The surface that the binder covered on this SPOR domain-containing protein from Alphaproteobacteria ran across several β-strands, their connecting loops and the flanking helices. It mixed exposed aromatic side chains with both acidic and basic ones. The binder, a 94-residue minibinder, met it mainly through its second and third helices.

Target sequence: MAHPSRHWVQVATGRDLDALKFDWRRLTRRVPDLLGKQKPHVASWGRATRLLAGPFRNEGDARDLASALRAEGLDSFTFTSGDGEEVSEL

Starting binder sequence: HLEEVDPKALKEFFFGFLAEFQKIYLNFHREYEKNGESGEIKREFDKSMQRLLNKFADKANKLGLEPEFDEFLRAFFQNGNFNFEKFFKKLLQQ

Backbone model:
């Protein structure tokens, strides 16, 4: 399977990939210690698009990042992709 | 563009989304408190959200509000202190 199940943190939701690229740059400038080592990824959420930090092998690590982002006032939550669910680098 | 849309209809669109989201979130939270974290509970939340997002994407298309819905989604899902009245005022002034 080219897309194994992995854990992520969803940091934004939208429909326009260029807008999400802008959001990623804004988020990394705001919280460089939390997101500066991460690369942006995207996956479908119905007719919307998830902006994802990750992947994490351990769901706990994703949960820790989501909690740290919430402490900075950034609403975020964990997402676990299923086997075969496409997640692409943005 | 927005000058041609009834402000009451615009508010009803976004309040409709927020009301349905609140129901989904409260159901998720209730299940989480009862059963703890599980893949099944998260997957049900995710599926309910997919239906909501699809429904309102279709509504946005019919009302000509797709850019406004995109801006809302980006603001709503990023901001733990989201304030609808502030968002709505900004939108009407664009």
């Amino acid at each position: 399977m080219a897309h194994p199940s992995r854990h992520w943190v969803q940091v934004a939701t939208g429909r326009d990939l260029d807008a999400l690229k802008f959001d990623w740059r804004r988020l990394t400038r705001r919280v460089p210690d939390l997101l500066g080592k991460q690369k942006p990824h995207v996956a479908s959420w119905g007719r919307a698009t998830r902006l994802l930090a990750g992947p994490f092998r351990n769901e706990g690590d994703a949960r820790d990042l989501a909690s740290a982002l919430r402490a900075e006032g950034l609403d975020s939550f964990t997402f676990t992709s299923g086997d075969g669910e496409e997640v692409s680098e943005l | 563009h927005l000058e041609e849309v009834d402000p009451k209809a615009l508010k009803e669109f976004f309040f409709g989304f927020l009301a349905e989201f609140q129901k989904i979130y409260l159901n998720f939270h209730r299940e989480y408190e009862k059963n703890g974290e599980s893949g099944e509970i998260k997957r049900e939340f995710d599926k309910s959200m997919q239906r909501l997002l699809n429904k309102f994407a279709d509504k946005a298309n019919k009302l000509g509000l797709e850019p406004e819905f995109d801006e809302f989604l980006r603001a709503f899902f990023q901001n733990g202190n989201f304030n609808f009245e502030k968002f709505f005022k900004k939108l009407l002034q664009q």

All structures and binding outcomes here were computed, not measured. Each variant was made from the current lead, initially the starting design, and compared with it. Target residues are labelled as such, and all others belong to the binder.

The first variant, Glu37Arg/Asp70Asn, was predicted to impair binding severely. Glu37, in a loop, had formed a salt bridge with target Arg63, while Asp70, on helix 3, had hydrogen-bonded to the backbone of target Arg15. The variant could not be placed reliably on the target. Reversing the charge beside an arginine may have hurt, but neither mutation was tested alone.

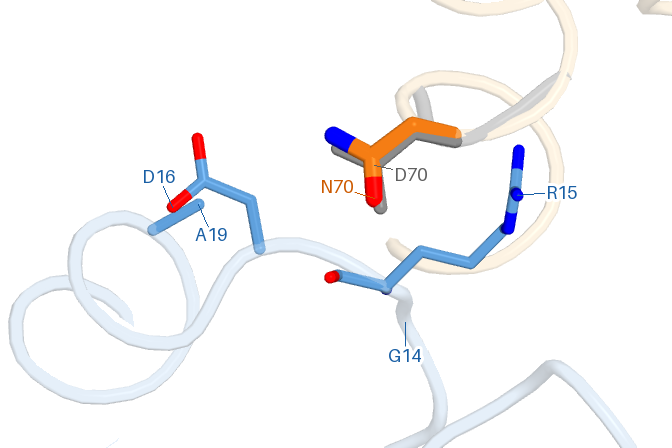
Asp70Asn laid onto the earlier pose near target Arg15 and Asp16, with the old side chain gray, the new one orange and target residues blue. In every panel, a dashed line is a polar contact in that particular model; the text goes by what most predictions agree on, which may be fewer bonds.

Asn61Asp was predicted to improve binding greatly, and it became the current lead. On helix 2, the asparagine had made no lasting contact, whereas the aspartate formed salt bridges with target Arg15 and Arg47. The two side chains are nearly the same size, so the gain probably came from placing a negative charge between two positive ones. Phe69 also came to rest against target Arg15, and Arg74 against target Leu20.

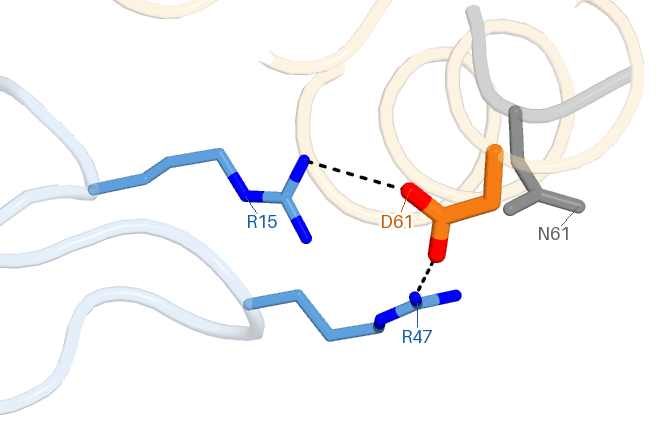
Asn61Asp with target Arg15 and Arg47.

Lys42Arg/Glu66Leu was predicted to impair binding sharply. On helix 2, Lys42 had hydrogen-bonded to target Thr78. The arginine instead paired with target Glu59, but also approached the like charge of target Arg63. Position 66 only grazed the target in either form, yet Asp61, Phe69 and Leu73 all lost contacts with target Arg15. Either mutation could have caused this disturbance.

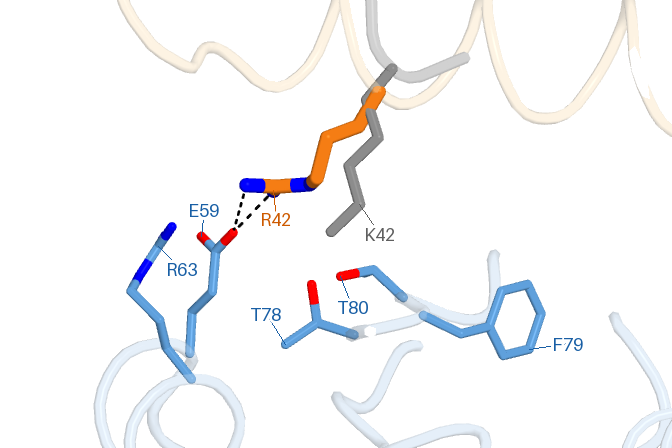
Lys42Arg with target Glu59, Arg63 and Thr78.

With Phe69Tyr, predicted binding was essentially unchanged. Both rings lay against target Arg15 from helix 3, as aromatic rings often do with arginine, and the added hydroxyl found no partner on the target. The lead kept phenylalanine.

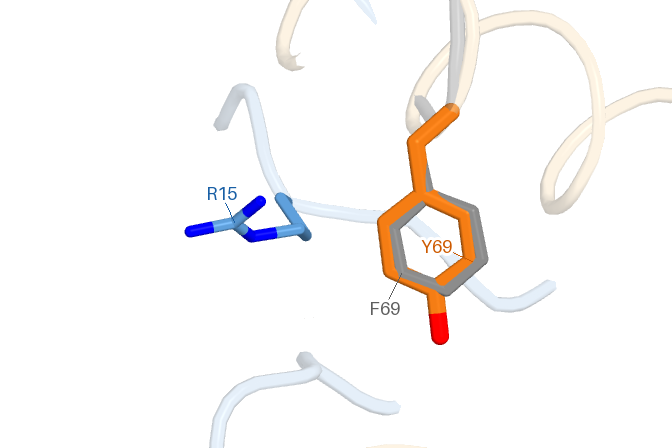
Phe69Tyr with target Arg15.

Asp58Glu/Arg74Val was predicted to impair binding drastically. Asp58, on helix 2, had formed a salt bridge with target Arg47. Arg74, on helix 3, had made a backbone hydrogen bond with target Thr13, lain along target Ala19 and Leu20, and paired with target Asp23. No dependable model of the complex emerged. Valine lacks arginine's reach and charge, making it the likelier cause, though the longer acid at 58 may have contributed.

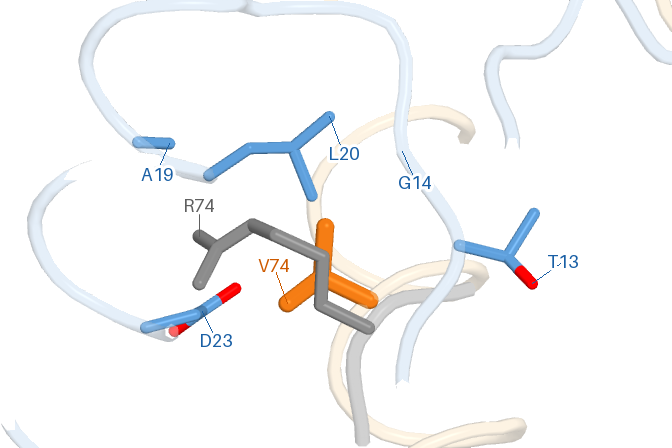
Arg74Val with target Thr13, Ala19, Leu20 and Asp23.

Phe17Ala/Gln78Thr was predicted to improve binding, and both mutations were carried forward. Position 17, on helix 1, had no persistent contact before or after. On helix 3, Gln78 had hydrogen-bonded to target Arg26 and, through its backbone, to target Asp75, while the shorter threonine only brushed that area. Elsewhere, Tyr25 settled against target Asp75 and Phe77, and Glu37 gained a hydrogen bond to target Thr78. Smaller side chains may have let the binder reseat itself, but the credit could not be divided.

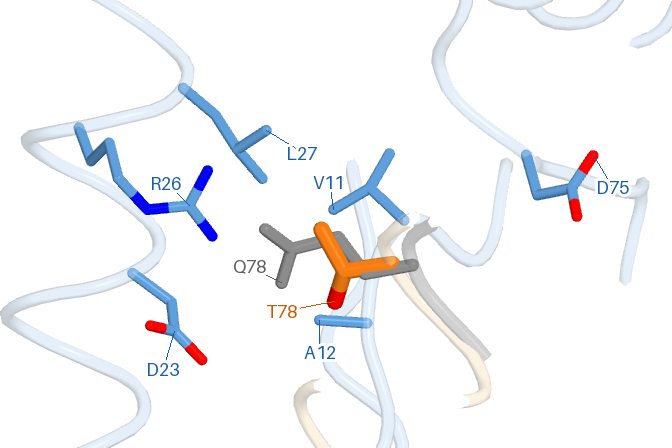
Gln78Thr with target Ala12, Asp23, Arg26 and Asp75.

Gln50Lys made little difference to predicted binding and was not kept. Both side chains packed from helix 2 against target Trp45 and Gly46, suggesting that their aliphatic stems mattered more than their polar tips.

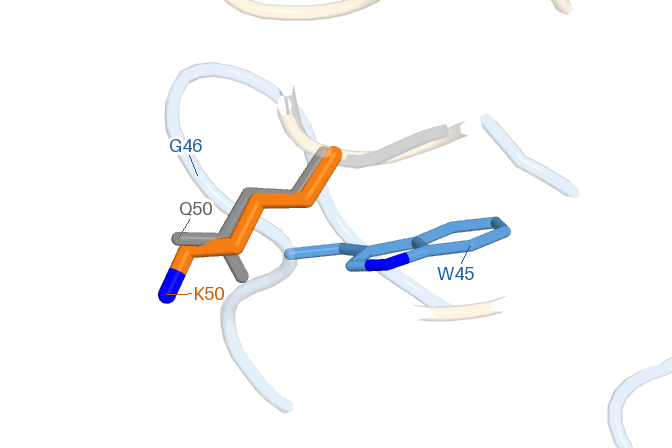
Gln50Lys with target Trp45 and Gly46.

For Leu73Ser, the prediction was that binding would be heavily impaired. The leucine, on helix 3, had covered target Gly14 and Arg15, whereas serine made only glancing contact with target Thr13. Glycine leaves the backbone exposed for a nonpolar side chain to lie on, and serine was presumably too small and polar for that role. New packing of Asp70 against target Arg15 did not compensate.

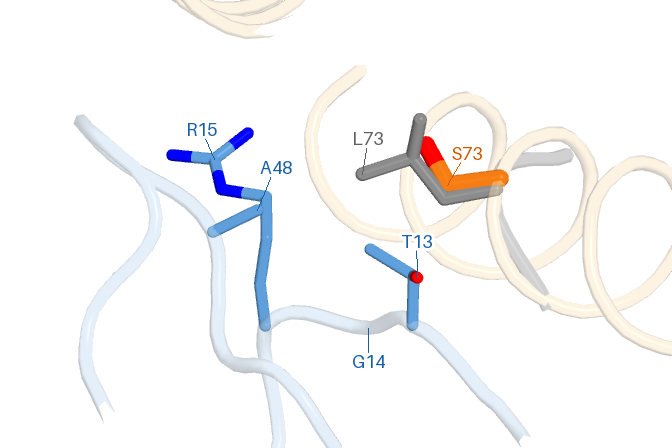
Leu73Ser with target Thr13, Gly14 and Arg15.

Tyr25Lys/Phe56Tyr was predicted to improve binding and became the current lead. On helix 1, Tyr25 had rested on target Asp75 and Phe77, and the lysine exchanged this packing for a salt bridge with that aspartate. Position 56, on helix 2, had no regular target contact with either ring, although neighboring Ala57 gained contact with target Arg15. The new charge pair was a plausible explanation, but an indirect effect of Tyr56 remained possible.

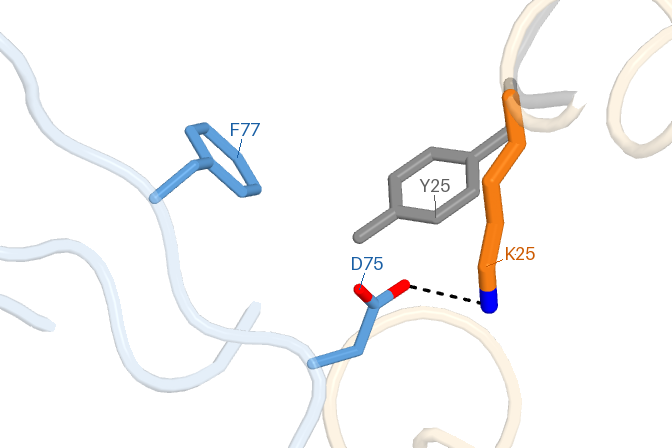
Tyr25Lys with target Asp75 and Phe77.

Gly80Arg left predicted binding about where it was. This loop residue kept its backbone hydrogen bond with target Gly73, while the new side chain packed along target Arg70, Gly73, Leu74 and Asp75 and hydrogen-bonded to the backbone of that arginine. Repulsion between the two arginines may have offset the added contact. Glycine was retained.

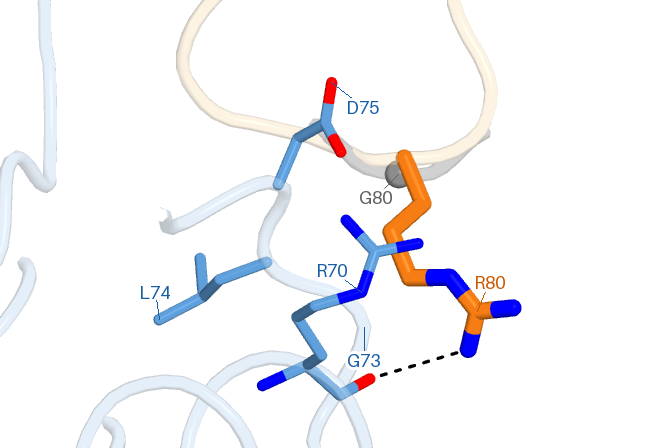
Gly80Arg with target Arg70, Gly73, Leu74 and Asp75.

Phe45Tyr was predicted neither to improve nor to impair binding appreciably. Either ring, projecting from helix 2, packed against target Trp45 and Phe77, so the aromatic cluster apparently tolerated a hydroxyl without profiting from it. The lead stayed the same.

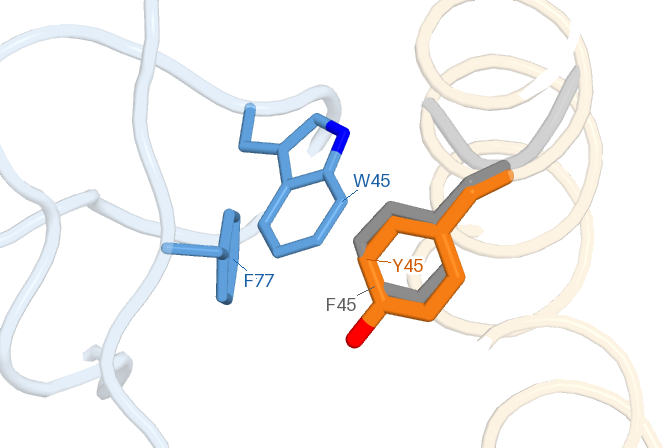
Phe45Tyr with target Trp45 and Phe77.

Ala57Asp/Phe69Glu was predicted to impair binding profoundly. Ala57, on helix 2, had fitted against target Arg15 and Arg47, and Phe69 had lain against the first of these. The variant had no trustworthy bound arrangement. Although acids can suit arginines, these replaced nonpolar contacts and joined a region already holding Asp58 and Asp61. Lost packing or crowded negative charge could have outweighed any attraction.

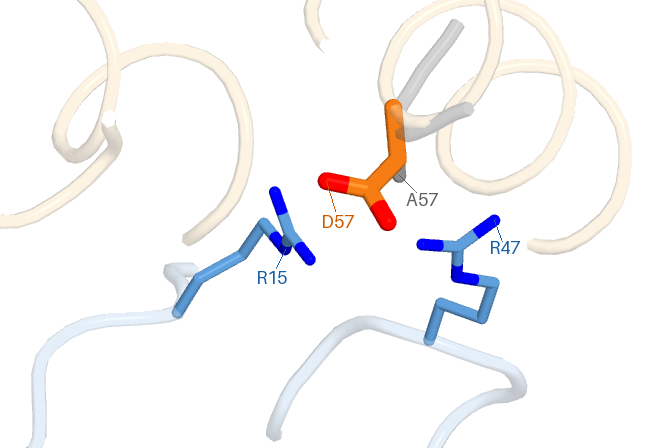
Ala57Asp laid onto the earlier pose beside target Arg15 and Arg47.

Ser38Thr/Gly80Arg had no notable effect on predicted binding and was set aside. Loop position 38 formed no stable contact as either residue. Arg80 repeated its earlier interactions around target Arg70 and Gly73, again showing that more contact need not bring a predicted gain.

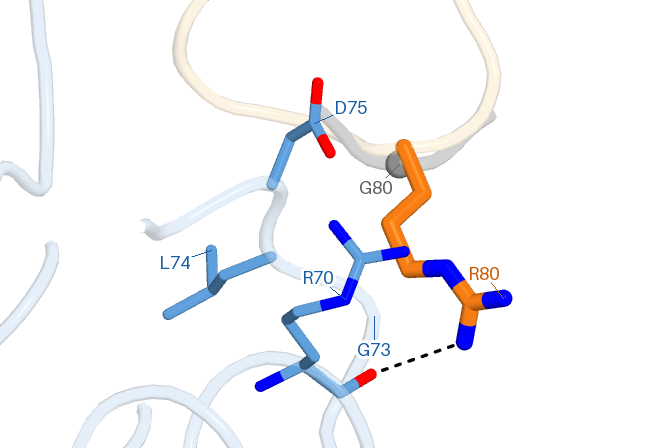
Gly80Arg, from the double variant, with target Arg70, Gly73, Leu74 and Asp75.

Phe69His/Leu73Trp was predicted to impair binding by a wide margin. Both original residues had packed against target Arg15, with Leu73 also covering target Gly14, and the new complex could not be modelled with confidence. Tryptophan may have been too bulky for a site where serine had seemed too small, though the more polar histidine could also have been responsible.

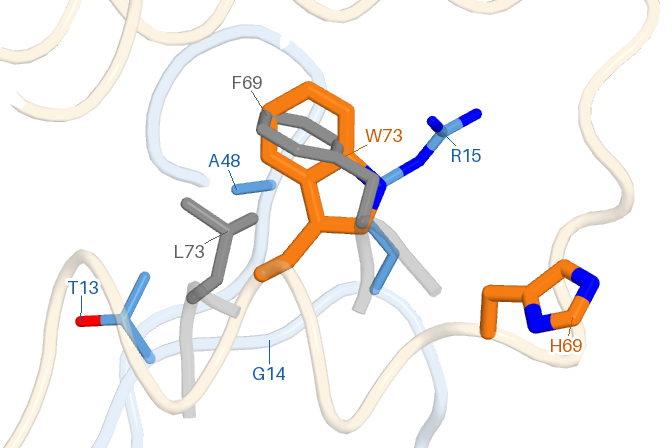
Phe69His/Leu73Trp with target Thr13, Gly14, Arg15 and Ala48.

Predicted binding held steady with Asp46Ser, which was not adopted. On helix 2, the aspartate had packed against and hydrogen-bonded to target Trp45, and formed a salt bridge with target Arg50. Serine hydrogen-bonded to both residues, suggesting that a small polar group sufficed here without a charge.

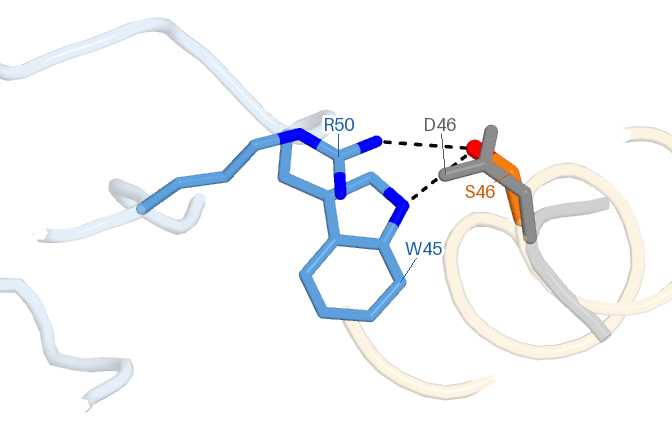
Asp46Ser with target Trp45 and Arg50.

Lys90Arg was likewise neutral for predicted binding, and the lysine stayed. This helix 4 position kept its charge and made no sustained target contact with either side chain.

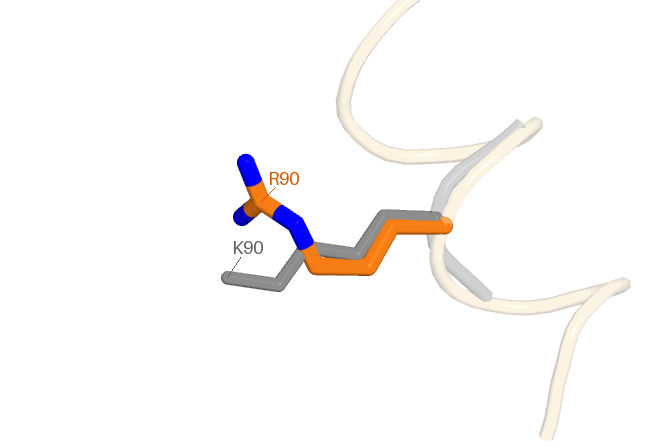
Lys90Arg, with no target residue close enough to be drawn.

Asp61Ile was predicted to impair binding severely. The salt bridges with target Arg15 and Arg47 gave way to a faint contact with the latter. Hydrogen bonds from Glu37 to target Thr78 and from Asp46 to target Trp45 also disappeared. With both asparagine and isoleucine faring far worse than aspartate, negative charge appeared to be what this position needed.

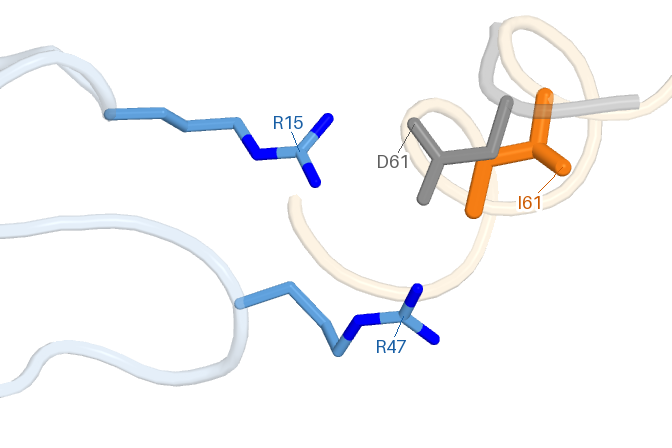
Asp61Ile with target Arg15 and Arg47.

Asp70Glu/Phe76Glu was predicted to impair binding. Glu70 preserved the aspartate's hydrogen bonds to the backbone of target Arg15 and Asp16 and packed more broadly along that loop. Also on helix 3, Phe76 had only skimmed target Asp75, and its replacement put a like charge nearby. Ala57 lost contact with target Arg15, and Arg74 with target Leu20. Repulsion at 76 was a reasonable suspect, but the pair was not separated.

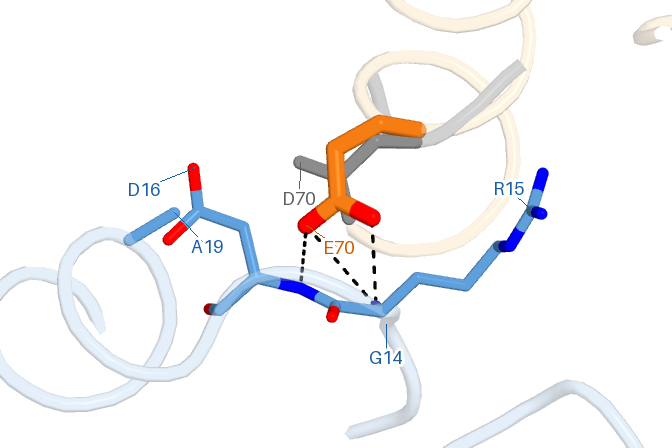
Asp70Glu with target Gly14, Arg15 and Asp16.

The best design overall carried Phe17Ala/Tyr25Lys/Phe56Tyr/Asn61Asp/Gln78Thr. Its interface was modelled with confidence, and it was predicted to bind far better than the starting design.

Final binder sequence: HLEEVDPKALKEFFFGALAEFQKIKLNFHREYEKNGESGEIKREFDKSMQRLLNKYADKADKLGLEPEFDEFLRAFFTNGNFNFEKFFKKLLQQ

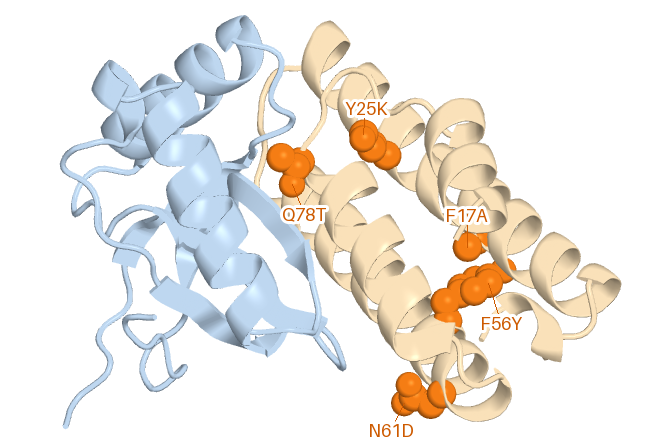
The final complex, with the target pale blue, the binder pale orange and side chains that differ from the start as orange spheres.

Above all, the predictions favored an aspartate at 61 between target Arg15 and Arg47, and a medium-sized nonpolar residue, leucine, at 73 over target Gly14. Around these, the best model had a small alanine at 57, an acid at 58, an aromatic ring at 69 and a long, basic arginine at 74 reaching target Asp23. Phe45, Met49, Leu53 and Phe77 surrounded target Trp45 with nonpolar surface, while positions 46 and 50 tolerated the polar alternatives tried. Lysine at 25, facing target Asp75, and threonine at 78 were favored too, each as part of a pair.

The predictions argued against an uncharged residue at 61 or a small polar one at 73. From paired mutations only, they also cautioned against acids at 57, 69 and 76, tryptophan at 73, valine at 74, and arginine at 37 or 42 near target Arg63.